Which residue gives this binding site its character? It is a tryptophan on a helix of the target, a broad aromatic surface with leucines, phenylalanines and charged side chains around it. The target is an HTH arsR-type domain-containing protein from Bacteria, and the binder is a 65-residue minibinder. Structures and outcomes alike are computed here; nothing has been measured.

Target sequence: MAYEGKVLTALADPTRRAIFEKLAKGRSSVADVARSLPVSQPAISQHLKVLKEAGLVTDEPQGQRRIYSIDPAGLGPLRQWLDRFWEDQLAAFKALADSDEASGTEPREPER

Starting binder sequence: MSRKKELLRRLVYLMEEVQEILKQGKNEAQILAVAIKIIEFRANGGDEENMEEIIEELEKIIKSA

Computed backbone of the complex, before any changes:
């Protein structure tokens, strides 16, 4: 639970989520991320540090630059939480889809 | 039946498909990103535009799996 809380906290910030989503599309330097987001490079570096500390991203040197990418090992420990979350949301969405808040209306599938 | 209810049924269908992809250990980062969008969607009161975005992301995952 503490690990999942750390990840969820790290991704609660919209800017960190945008950075994470950028990295999910491919590995990037700080400069690459800065070209796509209205955030300074020092701020992006701080956001990446938080993501790295949460285990979501990793980095490696490439010459004078650091290249960041999603850390697949960090997602492994999160997997049980994700399985449970997905199952819970499926159940909740099914209940919403079956629930008709319009009084007296019961859903019927269209005839095929 | 409302557009929102149609989208909910589509969402459930796609999430079931993605659940099988997740069981295969595929697309975990993309699925996590969608999970966060689902959290945000629920926190913001369940608006149709956000639901359509989640549906689009799920479709992309299925297509790439």
């Amino acid at each position: 639970m503490a690990y999942e809380g750390k990840v969820l906290t790290a991704l609660a910030d919209p800017t960190r989520r945008a950075i994470f989503e950028k990295l999910a599309k491919g590995r990037s330097s700080v400069a690459d991320v800065a070209r796509s987001l209205p955030v300074s490079q020092p701020a992006i570096s701080q956001h990446l540090k938080v993501l790295k500390e949460a285990g979501l991203v990793t980095d490696e040197p490439q010459g004078q630059r650091r290249i960041y990418s999603i850390d697949p090992a960090g997602l492994g420990p999160l997997r049980q939480w994700l399985d449970r979350f997905w199952e819970d949301q499926l159940a909740a969405f099914k209940a919403l889809a079956d629930s008709d808040e319009a009084s007296g209306t019961e859903p019927r599938e269209p005839e095929r | 039946m409302s557009r929102k209810k149609e989208l909910l049924r589509r969402l459930v269908y796609l999430m079931e498909e993605v659940q099988e992809i997740l069981k295969q250990g595929k697309n975990e980062a993309q699925i996590l990103a969608v999970a966060i969008k689902i959290i945000e969607f629920r926190a913001n009161g369940g608006d149709e535009e956000n639901m359509e975005e989640i549906i689009e992301e799920l479709e992309k995952i299925i297509k790439s799996a």

How does the starting binder meet that tryptophan, Trp86? In the model, binder residues from all three helices touch it, including Met15, Val18, Ile31, Val34, Ile38 and Leu58. Around them, binder Leu32 sits among target Leu11, Phe20 and Leu78, while binder Glu16, Glu28 and Glu40 form salt bridges with target Lys94, Arg79 and Arg17.

## Positions 5, 28, 33 and 40

What happens when lysine 5 to glutamine, on helix 1, joins glutamate 28 to leucine, alanine 33 to isoleucine and glutamate 40 to aspartate, all on helix 2? The design ranks far better than the start and becomes the working design. Leu28 gives up a salt bridge with target Arg79 and packs on Leu75 instead. Ile33 adds Phe20 to the old contact with Glu21, Asp40 keeps the salt bridge to Arg17, and Gln5 settles against Asp100, where Lys5 made only slight contact. The extra apolar surface probably suits Leu75 and Phe20, but the four substitutions are not separated.

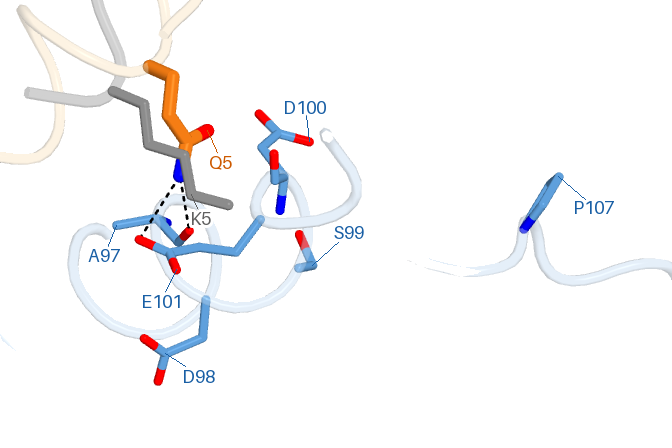
Lysine 5 to glutamine, with the old side chain in gray, the new one in orange and target residues, including Asp100 and Glu101, in blue. Each close-up shows one of several predicted models, with close polar atoms joined by dashes; the description keeps to bonds found in a majority of the models.

## Position 58

Does the shape of an apolar side chain matter on helix 3, where leucine 58 to isoleucine is the only substitution? It is predicted to be harmless, ranking about level with the working design, which stays in place. Both side chains pack on target Trp86. They are equally greasy and similar in size, which likely explains the tie.

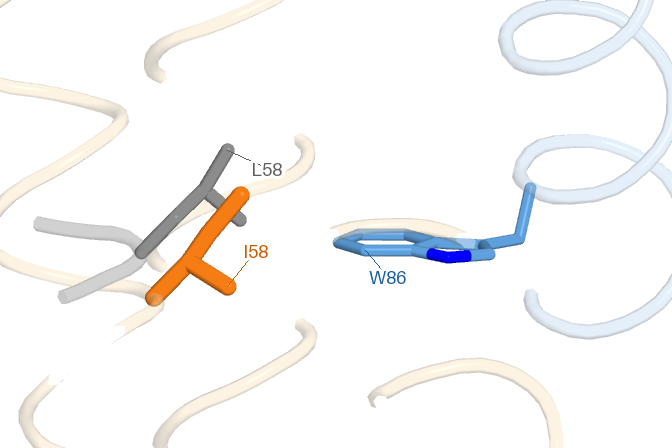
Leucine 58 to isoleucine beside target Trp86.

## Positions 9, 15, 16 and 35

Can the working design take arginine 9 to glutamine, methionine 15 to leucine and glutamate 16 to arginine on helix 1, plus alanine 35 to histidine on helix 2? Together they underperform in silico, and the working design is kept. Gln9 replaces a salt bridge to target Glu101 with a hydrogen bond. Leu15 loses only Gln89, while His35 gains Leu82 and Trp86. Arg16 stands out: it places a positive charge near target Lys94, where Glu16 had formed a salt bridge. That repulsion may contribute, though the group hides each share.

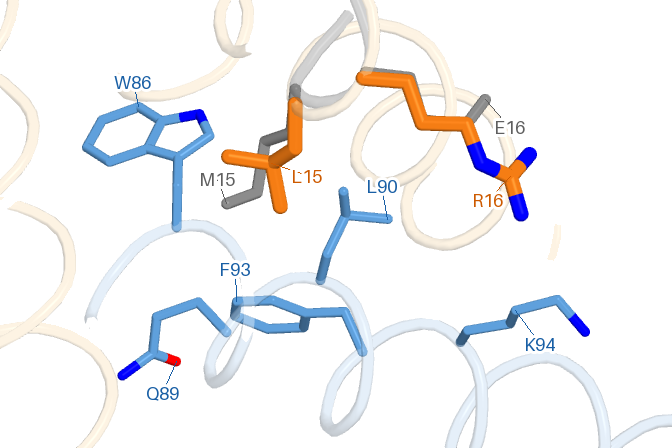
Methionine 15 to leucine and glutamate 16 to arginine, near target Trp86, Leu90 and Lys94.

## Positions 5, 15, 16 and 38

What if glutamine 5 to isoleucine, methionine 15 to lysine and glutamate 16 to isoleucine on helix 1 are combined with isoleucine 38 to serine on helix 2? The predicted effect is strongly negative, so the working design stands. Lys15 gains a salt bridge with target Glu87 but loses Trp86, Gln89 and Phe93. Ile16 no longer reaches Lys94, Ile5 has no lasting contact, and Ser38 only grazes Phe85 and Gln89. Lost apolar contact is a plausible cause, but no single substitution can be blamed.

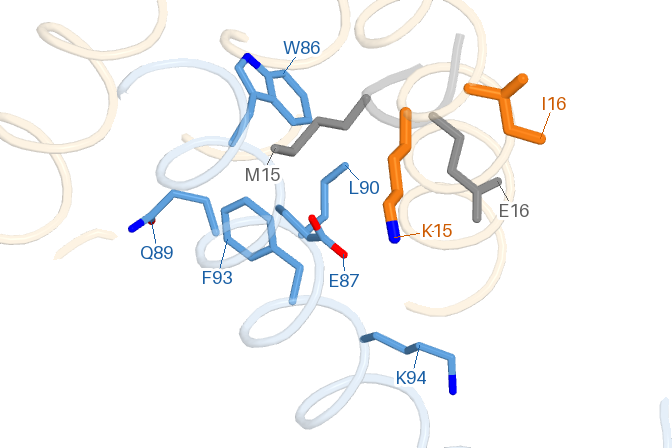
Methionine 15 to lysine and glutamate 16 to isoleucine, near target Trp86, Glu87 and Lys94.

## Position 38

How much of isoleucine 38, on helix 2, is needed when it alone is trimmed, isoleucine 38 to valine? The substitution is predicted to be harmless, and the working design is unchanged. Val38 lets go of target Trp86 but still packs on Phe85, Gln89 and Phe93. Valine is smaller yet still apolar, which is probably enough here.

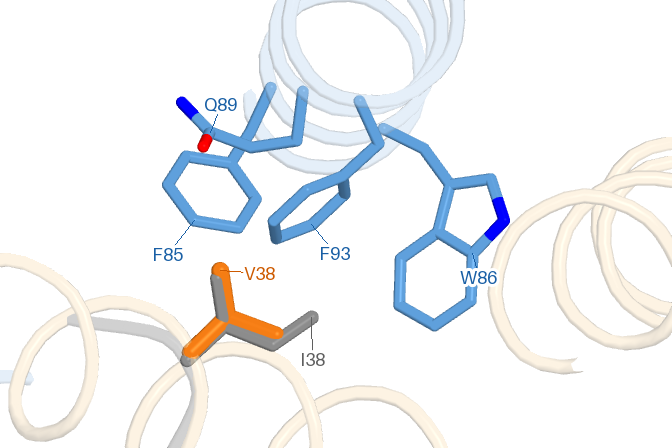
Isoleucine 38 to valine, near target Phe85, Trp86, Gln89 and Phe93.

## Positions 9, 25, 29 and 57

What do arginine 9 to lysine on helix 1, glycine 25 to glutamine in the loop, alanine 29 to leucine on helix 2 and glutamate 57 to lysine on helix 3 do together? The design ranks worse, and the working design remains. Lys9 loses the salt bridge to target Glu101. Gln25 now packs on Arg79, Leu29 adds Ala24 to Phe20, and Lys57 removes a negative charge that sat near Glu21. With gains and losses mixed, the contacts don't settle the cause.

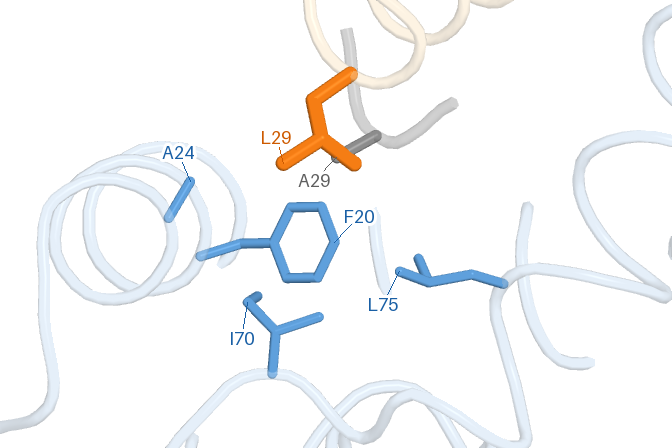
Alanine 29 to leucine, near target Phe20, Ala24, Ile70 and Leu75.

## Positions 9, 11, 15 and 24

Can helix 1 absorb arginine 9 to alanine, leucine 11 to threonine, methionine 15 to lysine and glutamine 24 to tyrosine at once? It is predicted to be very harmful, and the working design holds. Ala9 and Tyr24 make no steady contact. Thr11 still touches target Phe93, and Lys15 again bonds to Glu87 while losing Trp86 and Phe93. Less apolar surface on this helix may be part of the problem, but the shares remain unknown.

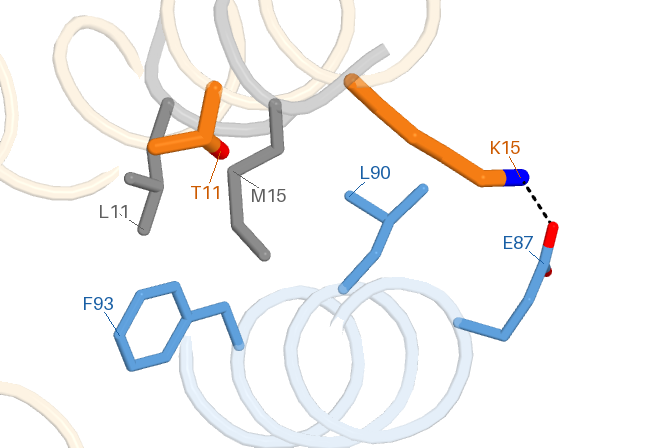
Leucine 11 to threonine and methionine 15 to lysine, near target Glu87, Leu90 and Phe93, with the old binder laid onto the new pose.

## Position 15

What does methionine 15 to asparagine, made alone on helix 1, reveal? It ranks worse, so the working design keeps its methionine. Asn15 gains a side-chain hydrogen bond to target Trp86, retains the backbone one, and still packs on Trp86 and Phe93. It loses Gln89 and Leu90. The shorter, polar side chain probably covers this apolar patch less well, and the added hydrogen bond does not make up for it.

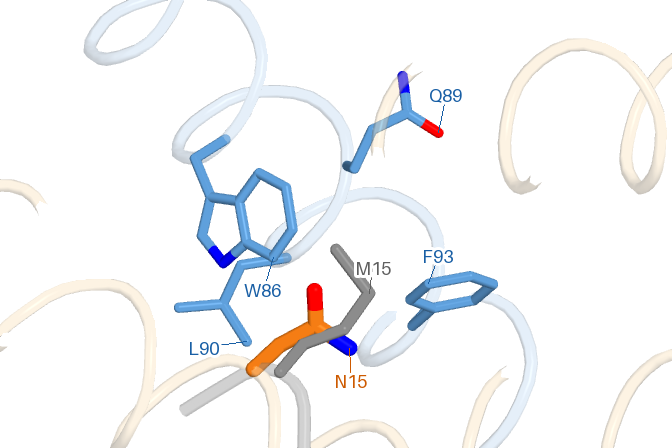
Methionine 15 to asparagine, near target Trp86, Gln89, Leu90 and Phe93.

## Position 35

Is there room for a long side chain on helix 2, with alanine 35 to lysine as the only substitution? The predicted effect is positive: this design outperforms its predecessor in silico and becomes the working design. Ala35 packed on target Trp81 and Phe85, and Lys35 packs on both and on Leu82. Its long hydrocarbon stretch likely adds apolar contact. The gain comes even though binder Ile38 loses Trp86 and Leu22 loses a backbone hydrogen bond to Arg79.

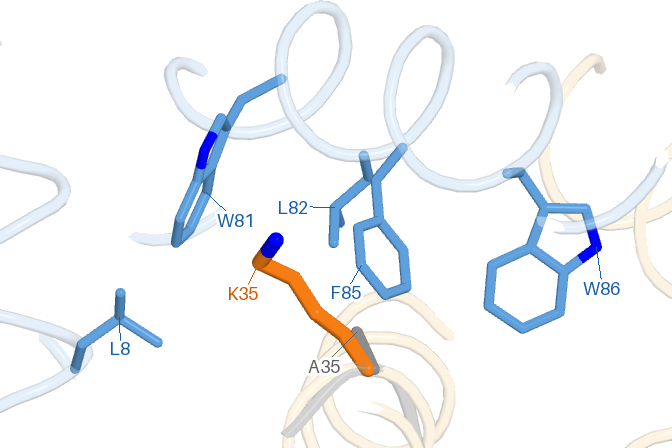
Alanine 35 to lysine, near target Trp81, Leu82 and Phe85.

## Position 28

Would restoring a charge at the start of helix 2 help, with leucine 28 to glutamate alone? It is predicted to be very harmful, and the working design stays. Glu28 regains the salt bridge to target Arg79 and still touches Leu75, but binder Val18 loses Trp86 and Met15 loses its backbone hydrogen bond there. A charged group probably fits poorly against Leu75.

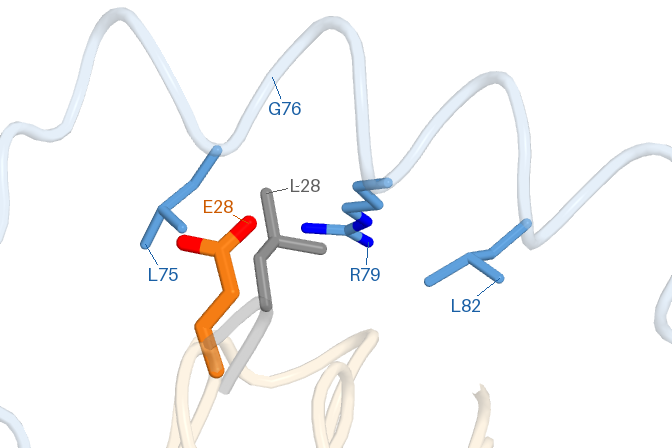
Leucine 28 to glutamate, near target Leu75 and Arg79.

## Position 32

What if the apolar side chain in the middle of helix 2 turns polar, leucine 32 to glutamine? Alone, this substitution ranks far worse, and the working design is retained. Leu32 packs on target Val7, Leu11 and Phe20; Gln32 leaves all three for Leu78. A polar amide is likely a poor match for such greasy surroundings.

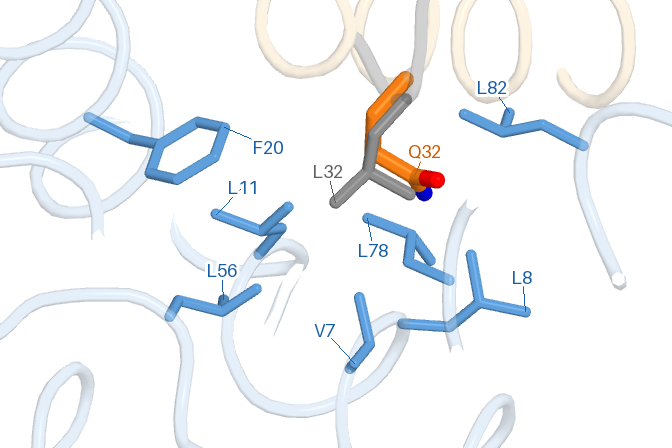
Leucine 32 to glutamine, near target Val7, Leu11, Phe20 and Leu78.

## Positions 11, 32, 36 and 42

Can leucine 11 to tryptophan on helix 1 work with leucine 32 to valine, isoleucine 36 to phenylalanine and arginine 42 to alanine on helix 2? The design underperforms badly in silico, leaving the working design in place. Trp11 still packs on target Phe93, and Phe36 on Leu11 and Arg17. Val32, however, trades Val7, Leu11 and Phe20 for Leu82, and Ala42 loses a hydrogen bond to Gln89. Valine's smaller size may leave space unfilled, but the result belongs to the group.

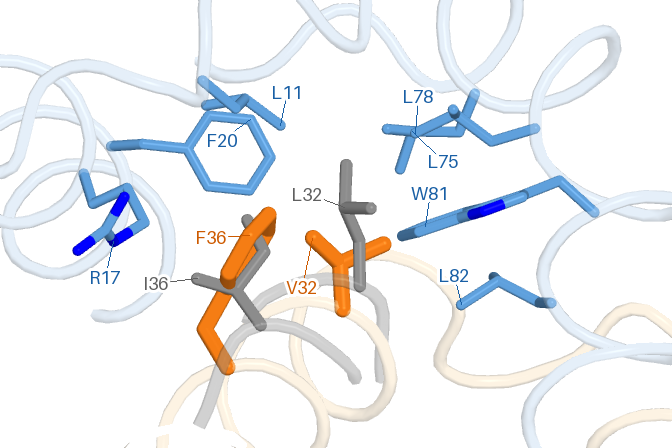
Leucine 32 to valine and isoleucine 36 to phenylalanine, near target Leu11, Arg17, Phe20 and Leu82.

## Positions 12, 18, 28 and 29

How does the interface respond to valine 12 to serine and valine 18 to phenylalanine on helix 1, with leucine 28 to valine and alanine 29 to leucine on helix 2? The predicted effect is strongly negative, and the working design is kept. Before, Val12 packs on target Phe93 and Lys94, Val18 on Trp86, Leu28 on Leu75, and Ala29 on Phe20 and Ile70. The new complex is not modelled reliably enough to read its contacts, so no cause can be given.

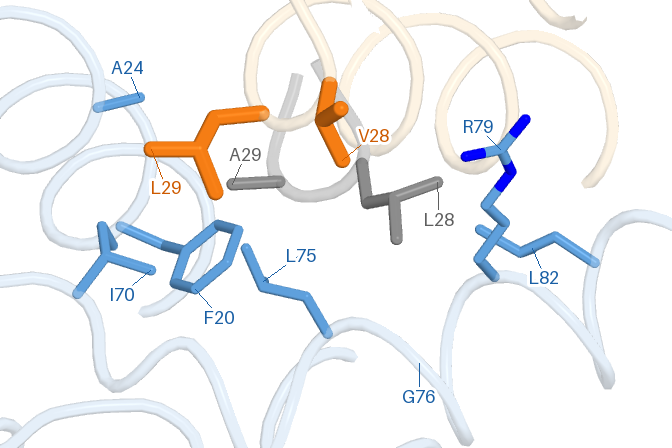
Leucine 28 to valine and alanine 29 to leucine, near target Phe20, Ile70 and Leu75.

## Position 40

Does the length of the acid on helix 2 matter, in aspartate 40 to glutamate alone? The substitution is predicted to be harmless, and the working design carries on with aspartate. Either residue forms a salt bridge with target Arg17. The shared negative charge is probably what counts.

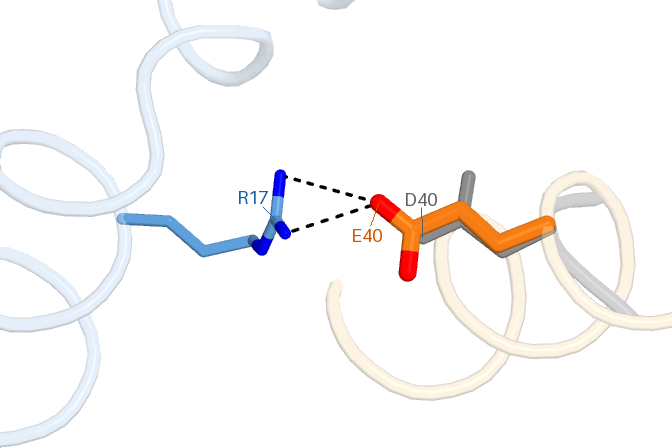
Aspartate 40 to glutamate, beside target Arg17.

## Positions 16, 36, 38 and 43

What follows from glutamate 16 to serine on helix 1, combined with isoleucine 36 to aspartate, isoleucine 38 to leucine and alanine 43 to serine on helix 2? This design ranks far worse, so the working design stands. Ser16 loses the salt bridge to target Lys94, and Asp36 loses its packing on Leu11 and Arg17. Leu38 still packs on Phe85 and Phe93 and reaches Trp86, while position 43 has no steady contact before or after. Losing apolar surface at 36 may hurt, but it is not tested alone.

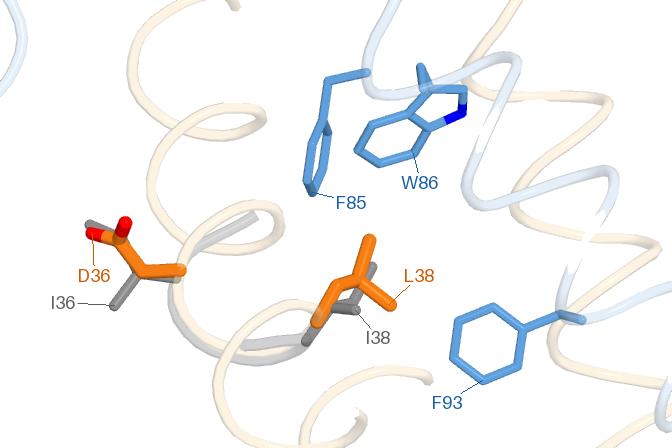
Isoleucine 36 to aspartate and isoleucine 38 to leucine, near target Phe85, Trp86 and Phe93, with the old binder laid onto the new pose.

## Positions 23, 28, 29 and 34

Can lysine 23 to leucine on helix 1 and leucine 28 to valine, alanine 29 to leucine and valine 34 to leucine on helix 2 rearrange the apolar surface? They are predicted to be very harmful together, and the working design is unchanged. Position 23 loses its backbone hydrogen bond to target Arg79, Val28 loses Leu75, and Leu34 loses Trp86. Leu29 does gain Ala24. Shorter valine may simply not reach Leu75, though that is one change among four.

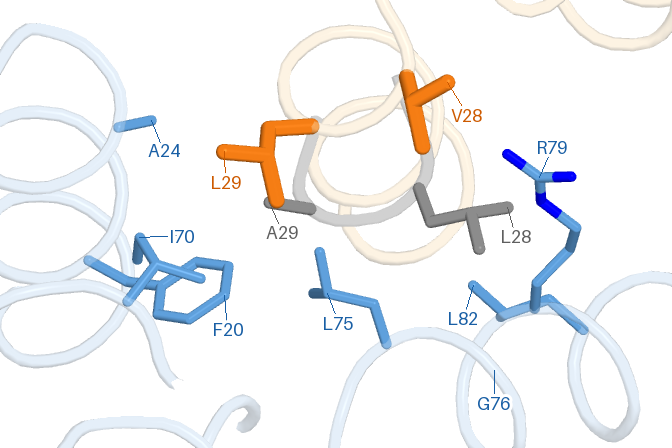
Leucine 28 to valine and alanine 29 to leucine, near target Phe20, Ala24, Ile70 and Leu75.

## Positions 11, 19, 23 and 33

What about leucine 11 to arginine, glutamine 19 to methionine and lysine 23 to leucine on helix 1, with isoleucine 33 to threonine on helix 2? The group ranks far worse, and the working design remains. Before, Leu11 packs on target Phe93, Gln19 on Trp86 and Leu90, and Ile33 on Phe20 and Glu21, while Lys23 offers a backbone hydrogen bond to Arg79. The new pose is too uncertain to show what replaces these contacts.

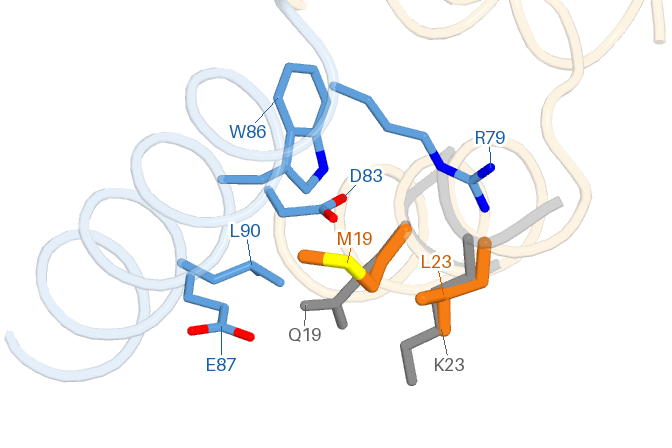
Glutamine 19 to methionine and lysine 23 to leucine, near target Arg79, Trp86 and Leu90, with the variant laid onto the earlier design's pose.

## Position 32 again

Will another apolar side chain serve in the middle of helix 2, with leucine 32 to methionine alone? It is predicted to be very harmful, and the working design keeps leucine. Met32 loses target Val7 but holds Leu11 and Phe20, and adds Leu78, Trp81 and Leu82. The contacts therefore don't explain the drop, and polarity cannot be the whole story at this position.

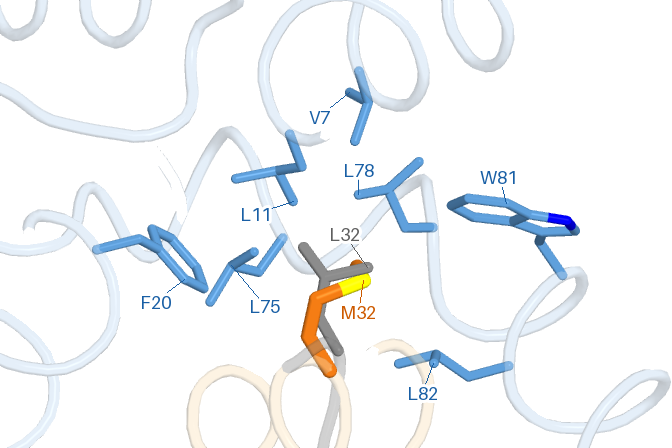
Leucine 32 to methionine, near target Val7, Leu11, Phe20, Leu78 and Trp81.

## What the site asks for

Which design finishes best? It is the one that adds lysine 35 to the first four substitutions, and it ranks far better than the start.

Final binder sequence: MSRKQELLRRLVYLMEEVQEILKQGKNLAQILIVKIKIIDFRANGGDEENMEEIIEELEKIIKSA

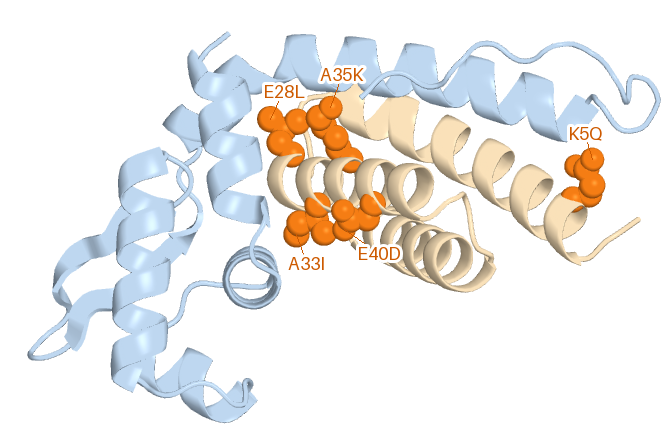
The whole final complex, with the target in pale blue, the binder in pale orange and the side chains that differ from the start as orange spheres.

What does this target want from a binder? The predictions favor apolar side chains around target Trp86, Phe93, Leu75 and Phe20. Leucine is the clearest need at binder position 32, where glutamine and methionine each rank far worse alone. Leucine is also favored over glutamate at 28, and methionine over asparagine at 15. At 35, a long lysine is favored over alanine.

Where is there freedom? Position 38 accepts isoleucine or valine, and position 58 leucine or isoleucine. Position 40 accepts either acid, facing target Arg17.

What is best avoided? The predictions speak against trading apolar cover for a polar contact: asparagine 15 gains a hydrogen bond and glutamate 28 a salt bridge, yet both rank worse. Keeping an acid at 16, opposite target Lys94, looks prudent, since every design that replaces it ranks worse, but always alongside other substitutions. The same doubt covers Leu11, Ala29 and Ile36, which are never tested alone.